# Side-chain replacements in a nanobody designed against PCu(A)C

The target is the copper chaperone PCu(A)C from *Steroidobacter denitrificans*.

Target sequence: MPGCHAGYDDETRILNPRTTATPPDTVVAAAYMDIVSAHGDRLTGASTPAAERVEIHDSRLHNGVARMRPVQDVELASGRRFVFEPGGMHFMIVGLKQPLAANTRIPFILHFEHAGDISVELVVSAAGAGAVPHTHGDSHSPSAGHSH

Starting nanobody, numbered sequentially along the chain: QVQLVESGGGSVQAGGSLRLSCAASGSISSFKAVGWFRQAPGKEREGVAALLTFNGKTYYADSVKGRFTVSLDNAKNTVYLQMNSLKPEDTALYYCAAVGATVFRIMRPSSYQYWGQGTQVTVSA

Folding the sequences together gives this model.
Amino acid sequence: MPGCHAGYDDETRILNPRTTATPPDTVVAAAYMDIVSAHGDRLTGASTPAAERVEIHDSRLHNGVARMRPVQDVELASGRRFVFEPGGMHFMIVGLKQPLAANTRIPFILHFEHAGDISVELVVSAAGAGAVPHTHGDSHSPSAGHSH
Amino acid sequence: QVQLVESGGGSVQAGGSLRLSCAASGSISSFKAVGWFRQAPGKEREGVAALLTFNGKTYYADSVKGRFTVSLDNAKNTVYLQMNSLKPEDTALYYCAAVGATVFRIMRPSSYQYWGQGTQVTVSA
């Protein structure tokens, strides 16, 4: 009854942090999650010991045309679920030190302006068709059937 | 059960130095992070310094950057906090803490599951 608004929870929640396994000669991977900031925040970057750097990219459709745009910061509105997903905003893990193996976990650090750094583990799932960017193998013969 | 035991606290004049030690009963490298927290009378516990065990990265509160250094000696299974240029505002009970969870805010006390009993640091003007 009384005390219905005794306090506002100021936690930051990271839901379903994940990536996909990569073939042996792949040096990039995409990562996804949902983020809820109870009080609002700004995501200023991310990092992982598994790679040289992490970038934030936005590939959401704009007037029916996909645009890949690098993003410096992400504004997280108070209490709103911000979604990082395929075909939308996502993390790009660049310069992998070794391939990501299915059924493993890798450390991933999110940099927030107010919450500070939050460490999570990305779950690495088995890759499906089209889940991994086109990889470059030995090119002795032209790649027929590959889209460039 | 993991036990953490702090030592090295004491009284010092402003501008002085102290080194705190935190010995662990189990392998300290098995935790995701270890850190130092402090609580002054009438104040909430706050993060001072932390170290990620999987990559060695260190974190500091703004109020102690450039003055305090956290380090890990795996051979001695001990975490240190070197405190230089101490100020009266650094007077507090200092705790060593460790994280066992896979999701944690690195400088937030509530993310830490294992705590020592604390060692008092008193800095006089």

All structures and outcomes here are computed rather than measured, with each effect judged by comparing how the predicted interfaces score.

## 1. T102S/R105N

The first variant makes two replacements in the nanobody's CDR3, T102S/R105N, and scores far below the starting design. In the start, binder T102 rests against target E121, while binder R105 forms a hydrogen bond to the backbone of target A115 and lies against A115 and I118.

Serine lacks the methyl group of threonine, and asparagine has neither the length nor the positive charge of arginine. Either loss could matter, but the variant has no reliable placement on the target from which to judge. The starting design remains the incumbent, the best design so far and the parent of the next variant.

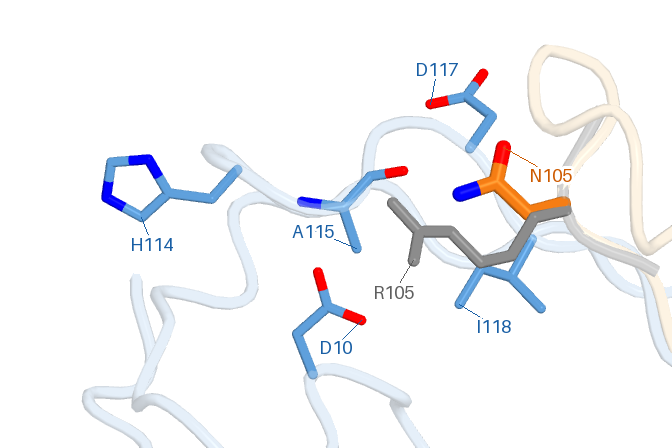
R105N with the variant laid onto the incumbent's pose, showing the old side chain in gray, the new one in orange, and target residues including A115, D117 and I118 in blue. The close-ups each come from a single predicted structure, whose polar contacts are dashed; the description keeps to bonds found in a majority of the models.

## 2. R105N

Made alone, R105N is predicted to be strongly deleterious. The arginine's contacts with target A115 and I118 give way to an uncertain binding arrangement, even though binder T102 is intact.

This replacement is therefore sufficient for a large loss in the starting background, and the effect of T102S remains unknown. Arginine may contribute through its long aliphatic stem against target I118, or through its charge near acidic target residues. The incumbent is unchanged.

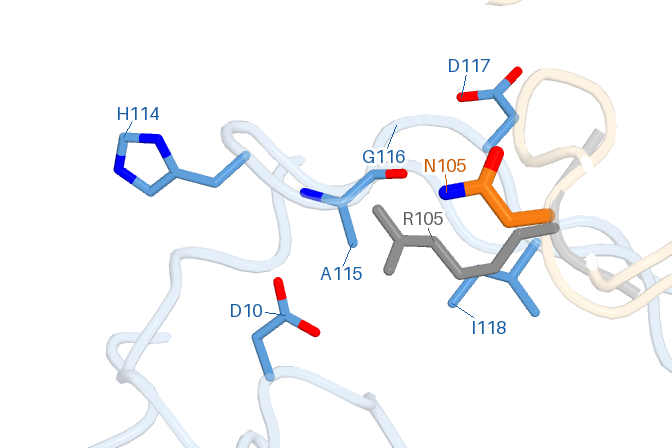
R105N, superimposed on the incumbent's pose, beside target D10 and the stretch from H114 to I118.

## 3. I106N

The CDR3 variant I106N is predicted to bind worse than the incumbent. Binder I106 makes a main-chain hydrogen bond with the backbone of target D117 and packs against D117 and S119, both in a target strand.

Asparagine could in principle make the same backbone bond, but it puts a polar amide where a branched hydrocarbon was, and it is less inclined to adopt a strand conformation. These are plausible causes only, since the variant's position on the target is unresolved. I106 is retained.

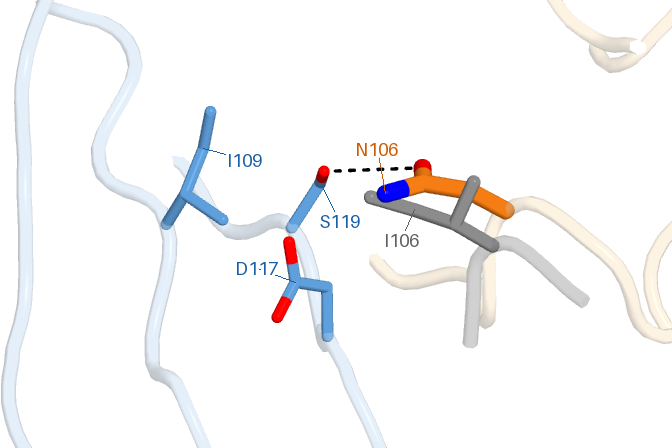
I106N with target I109, D117 and S119.

## 4. L52F

In CDR2, L52F proves far inferior by the score. Binder L52 only grazes target I109, and with phenylalanine in its place the prediction finds no dependable pose.

A light contact does not necessarily mean that there is space to fill. The rigid aromatic ring may crowd the target or displace neighboring binder residues, so that the loops no longer fit. The incumbent keeps its leucine.

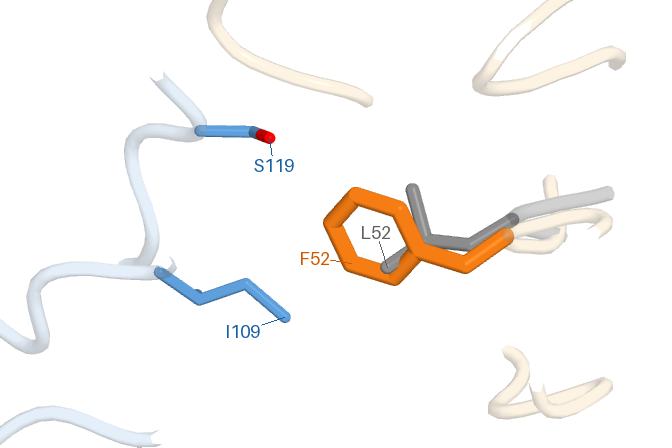
L52F near target I109 and S119.

## 5. N55A/R105N

Pairing a CDR2 replacement with one in CDR3, N55A/R105N scores far above the incumbent. Binder A55 sits against target P49, as N55 did. Binder N105 preserves the hydrogen bond to the backbone of target A115 and the packing against I118, although it gives up the arginine's packing against A115.

This variant differs from variant 2 only by N55A, so alanine is strongly favored when position 105 is asparagine. A small nonpolar methyl group probably suits the proline ring better than an amide that must shed water to approach it. N55A is not tested with R105, so it remains open whether N105 contributes to the gain or is merely tolerated, and the modest contact changes do not account for so large a reversal. Both replacements are carried forward in the new incumbent.

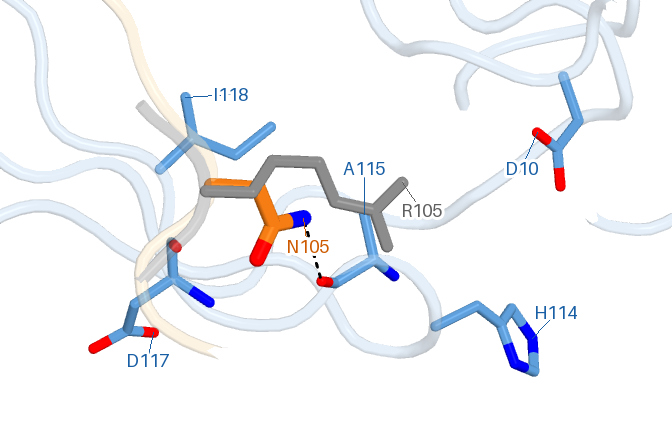
R105N in the N55A/R105N variant, with target H114, A115, D117 and I118.

## 6. K32W/F54M

The variant K32W/F54M, which alters CDR1 and CDR2, is predicted to bind much worse. In the incumbent, binder K32 forms a salt bridge with target E121, and binder F54 lies against target P49 and P107. The variant yields no trustworthy contacts for comparison.

Tryptophan cannot supply the lysine's charge, and flexible methionine lacks the flat aromatic face that often pairs well with proline. The loss cannot be assigned to either replacement, and neither is kept.

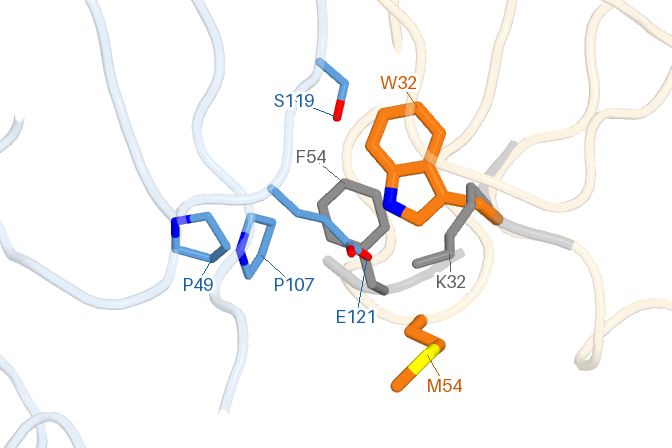
K32W and F54M, overlaid on the incumbent's pose, with target P49, P107, S119 and E121.

## 7. F104Y

F104Y adds a single hydroxyl group to CDR3 and is expected to hurt severely. Binder F104 shares a backbone hydrogen bond with target S119 and also packs against that residue, whereas the tyrosine variant cannot be placed with confidence.

Tyrosine retains both the backbone groups and the ring, so these contacts do not explain the result. One possibility is that the ring tip occupies a site with no room or no partner for a hydroxyl. F104 stays.

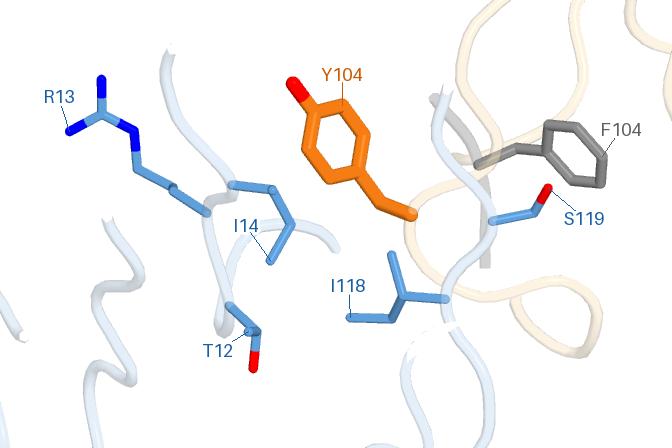
F104Y with target T12, R13, I14, I118 and S119.

## 8. R108K

The CDR3 replacement R108K is predicted to be roughly neutral. Binder R108 makes only marginal contact with target D10, while K108 forms a salt bridge with it.

Both side chains offer a positive charge to an acidic target loop, which may matter more than the exact pairing. An exposed salt bridge often brings little net benefit, because both partners already interact well with water. With no clear advantage for lysine, the incumbent keeps R108.

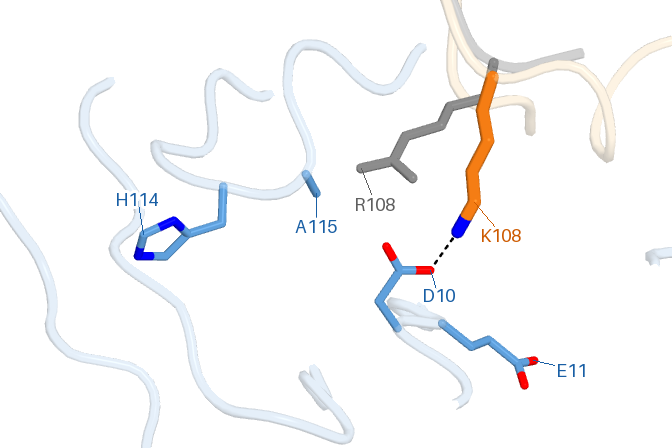
R108K beside target D10, E11, H114 and A115.

## 9. F54S/Y59L

Two replacements in CDR2, F54S/Y59L, give a variant that scores far below the incumbent. Binder F54 covers target P49 and P107, and binder Y59 both hydrogen-bonds to target D117 and leans against it. No well-defined complex emerges once they are replaced.

Serine is probably too small and polar to cover the prolines, and leucine has no hydroxyl to offer the aspartate. As in variant 6, F54 changes together with another residue, so its own importance is not isolated. The incumbent stands.

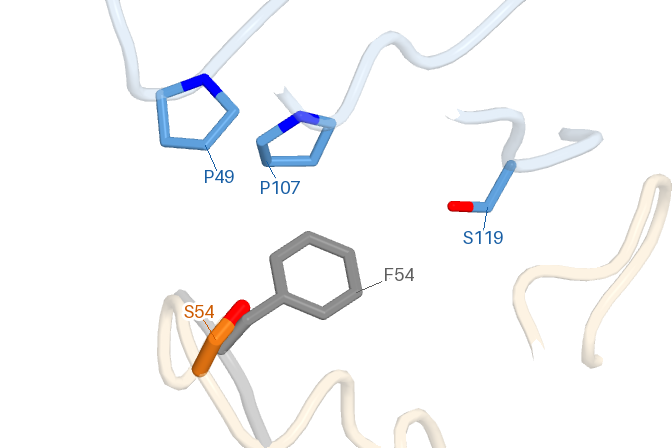
F54S, with the variant laid onto the incumbent's pose, near target P49, P107 and S119.

## 10. R108L

By the score, R108L is greatly inferior to the incumbent. Binder R108 merely brushes target D10, yet the leucine variant has no convincing position on the target.

So slight a contact does not explain so large a loss, but the comparison with variant 8 is informative. Lysine keeps the positive charge and is tolerated, while leucine removes it and is not. This suggests that attraction to the target's acidic loop, which can act without close packing, is what matters here. R108 is retained.

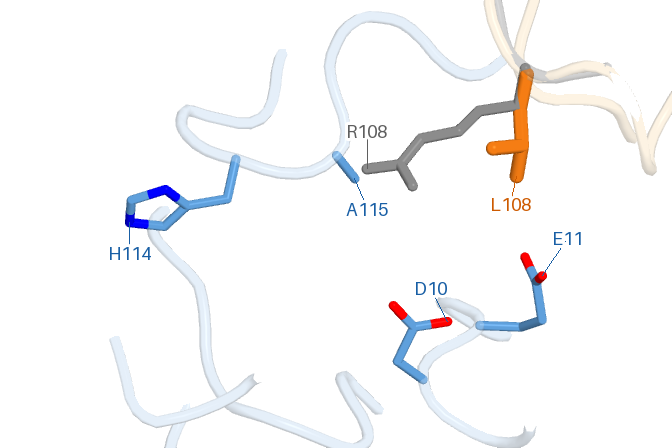
R108L, superimposed on the incumbent's pose, with target D10, E11, H114 and A115.

## 11. T102Y/I106F

T102Y/I106F introduces two aromatic rings into CDR3 and is predicted to be highly deleterious. In the incumbent, binder T102 touches target E121, while binder I106 pairs with the backbone of target D117 and contacts S119. The variant's binding geometry is uncertain.

Both original residues are compact and β-branched, which suits an extended segment running beside a target strand. The larger rings may hold the two backbones apart, although either replacement could be responsible. Both are discarded.

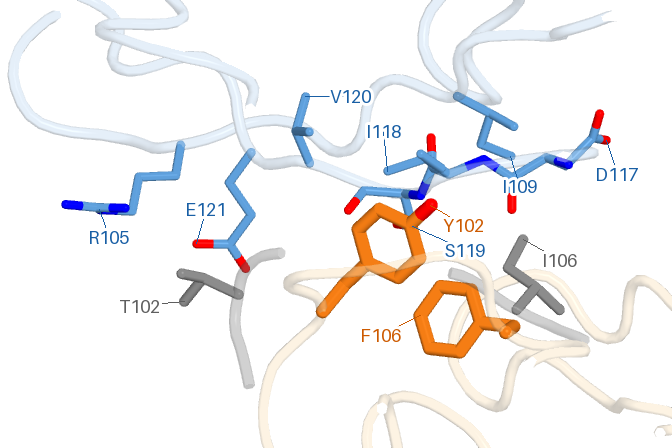
Binder replacements T102Y and I106F, overlaid on the incumbent's pose, with the target's R105, I109 and D117 through E121.

## 12. F104G

Removing a side chain altogether, F104G is expected to hurt greatly. The packing and backbone hydrogen bond between binder F104 and target S119 have no reliable counterpart in the variant.

Glycine offers almost no packing surface, and its flexibility probably raises the cost of ordering CDR3. Together with F104Y, this points to a position that needs hydrophobic bulk yet does not accept an added polar tip. The incumbent is unchanged.

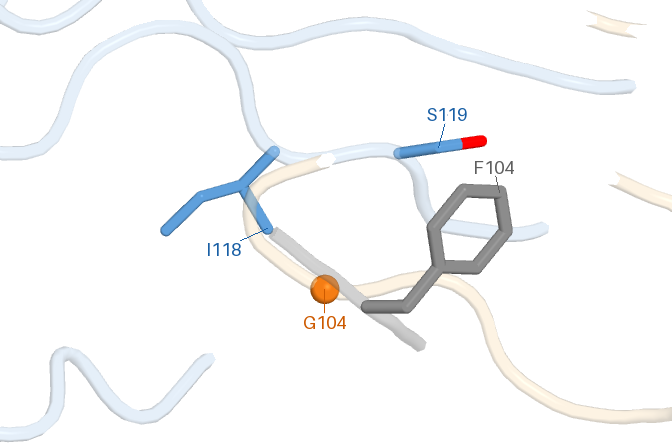
F104G, laid onto the incumbent's pose, beside target I118 and S119.

## 13. N105D

The N105D variant is predicted to bind far worse than the incumbent. Binder N105 hydrogen-bonds to the backbone of target A115 and rests against I118, but with aspartate the prediction does not settle on a pose.

The two side chains are nearly the same shape, which implicates their chemistry. Arginine and asparagine can both donate a side-chain hydrogen bond, whereas aspartate cannot, and its negative charge may be repelled by nearby target D117. N105 remains in place.

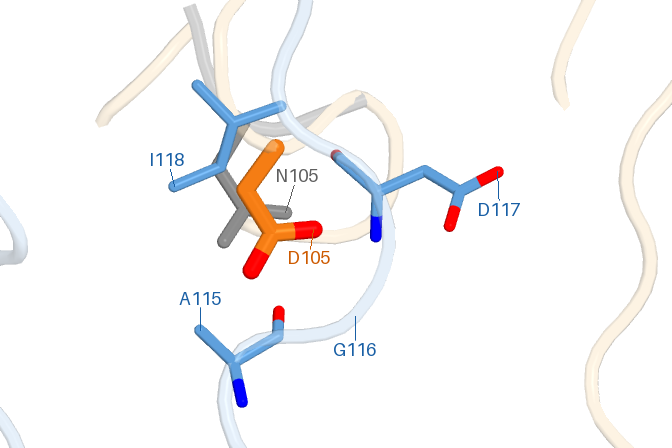
N105D, superimposed on the incumbent's pose, with target A115, G116, D117 and I118.

## 14. S110P

Further along CDR3, S110P scores below the incumbent. Binder S110 has no consistent contact with the target. P110 packs against target H5, and the nanobody shifts its pose.

Proline restricts the backbone and removes an amide hydrogen, so it may reshape the loop at a cost to the rest of the interface. An added contact is thus no guarantee of a better design. The serine is kept.

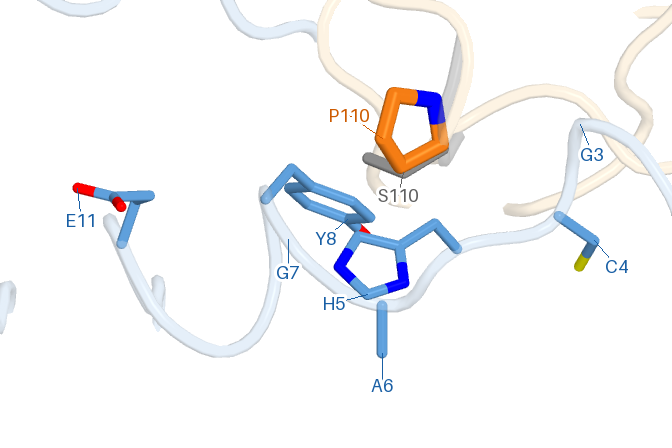
S110P near target G3 through Y8, including H5, and E11.

## 15. A55D/V103I

The combination A55D/V103I, in CDR2 and CDR3, is predicted to be strongly deleterious. In the incumbent, binder A55 meets target P49 and binder V103 meets target V120. The variant's placement is too doubtful to define new contacts.

Aspartate would bring a charge against the nonpolar proline ring, while isoleucine adds a carbon to what may already be a close fit. The first explanation agrees with the preference for alanine over asparagine in variant 5, but the two effects are not separated here. Neither replacement is adopted.

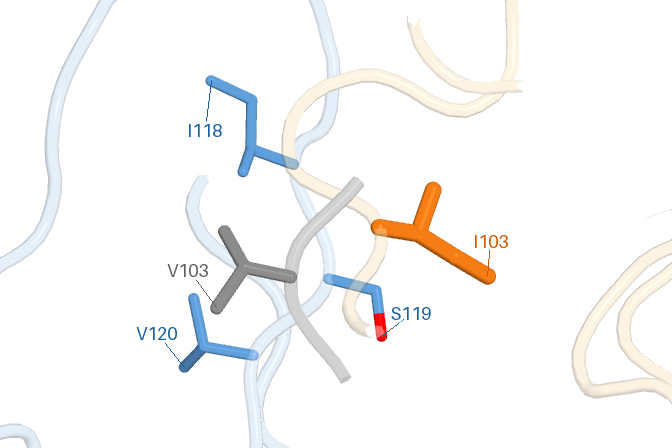
V103I, with the variant overlaid on the incumbent's pose, beside target I118, S119 and V120.

## 16. G100N

G100N, in CDR3, is predicted to be beneficial. Neither the glycine nor the asparagine makes a persistent contact with the target, so direct interactions do not explain the gain.

Replacing glycine may restrict the loop to conformations that suit the target, and contacts elsewhere in CDR3 are consistent with an indirect effect. Binder R108 now forms salt bridges with target D9 and E11, binder N105 adds a hydrogen bond and packing with D9, and binder A101 lies against target G7. The variant becomes the incumbent.

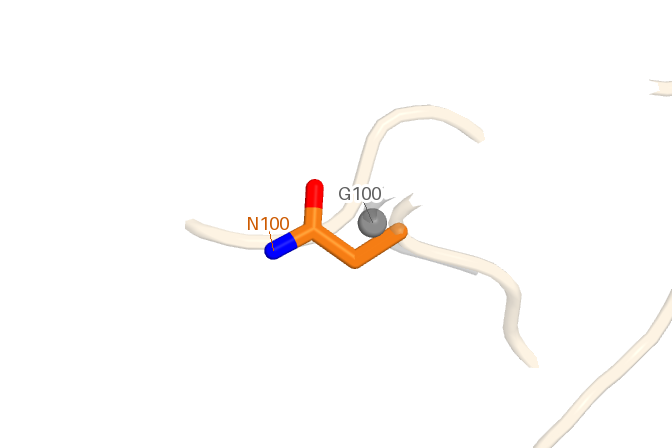
G100N, with no target residue close enough to be drawn.

## The best design and what the target favors

The best design of the series carries N55A/G100N/R105N. It scores far above the start, and its interface is predicted with confidence.

Final sequence: QVQLVESGGGSVQAGGSLRLSCAASGSISSFKAVGWFRQAPGKEREGVAALLTFAGKTYYADSVKGRFTVSLDNAKNTVYLQMNSLKPEDTALYYCAAVNATVFNIMRPSSYQYWGQGTQVTVSA

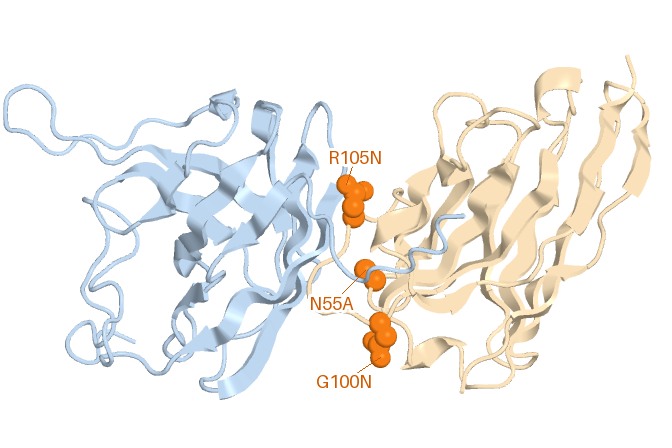
The whole final complex, with the target in pale blue, the binder in pale orange and the side chains that differ from the start as orange spheres.

The predictions favor a CDR3 that runs along the target strand from D117 to E121, held by backbone hydrogen bonds from binder F104 and I106. Their side chains matter too: phenylalanine is strongly preferred to tyrosine or glycine at 104, and isoleucine is preferred to asparagine at 106. Compact binder residues T102 and V103 continue the packing, though the evidence for them comes only from paired replacements.

Beside this strand, the target's P49 and P107 are best matched by nonpolar CDR2 residues, with aromatic F54 against both and small A55 against P49. The target's acidic residues take complementary partners from the binder: K32 for E121, Y59 for D117, and a positive residue at 108 for the loop from D9 to E11. Of these, K32, F54 and Y59 are supported by their contacts and by paired replacements only. Binder position 105 appears to need a hydrogen-bond donor for the backbone of target A115, with asparagine scoring well only alongside A55, and binder position 100 favors asparagine over glycine without a steady contact of its own.

In the binder, the predictions argue against a negative charge at 105, a hydrophobic residue in place of the charge at 108, an aromatic ring at 52 and proline at 110. They favor keeping the backbone pairing intact, with closely fitting nonpolar side chains along it and donors or positive charges facing the surrounding carboxylates.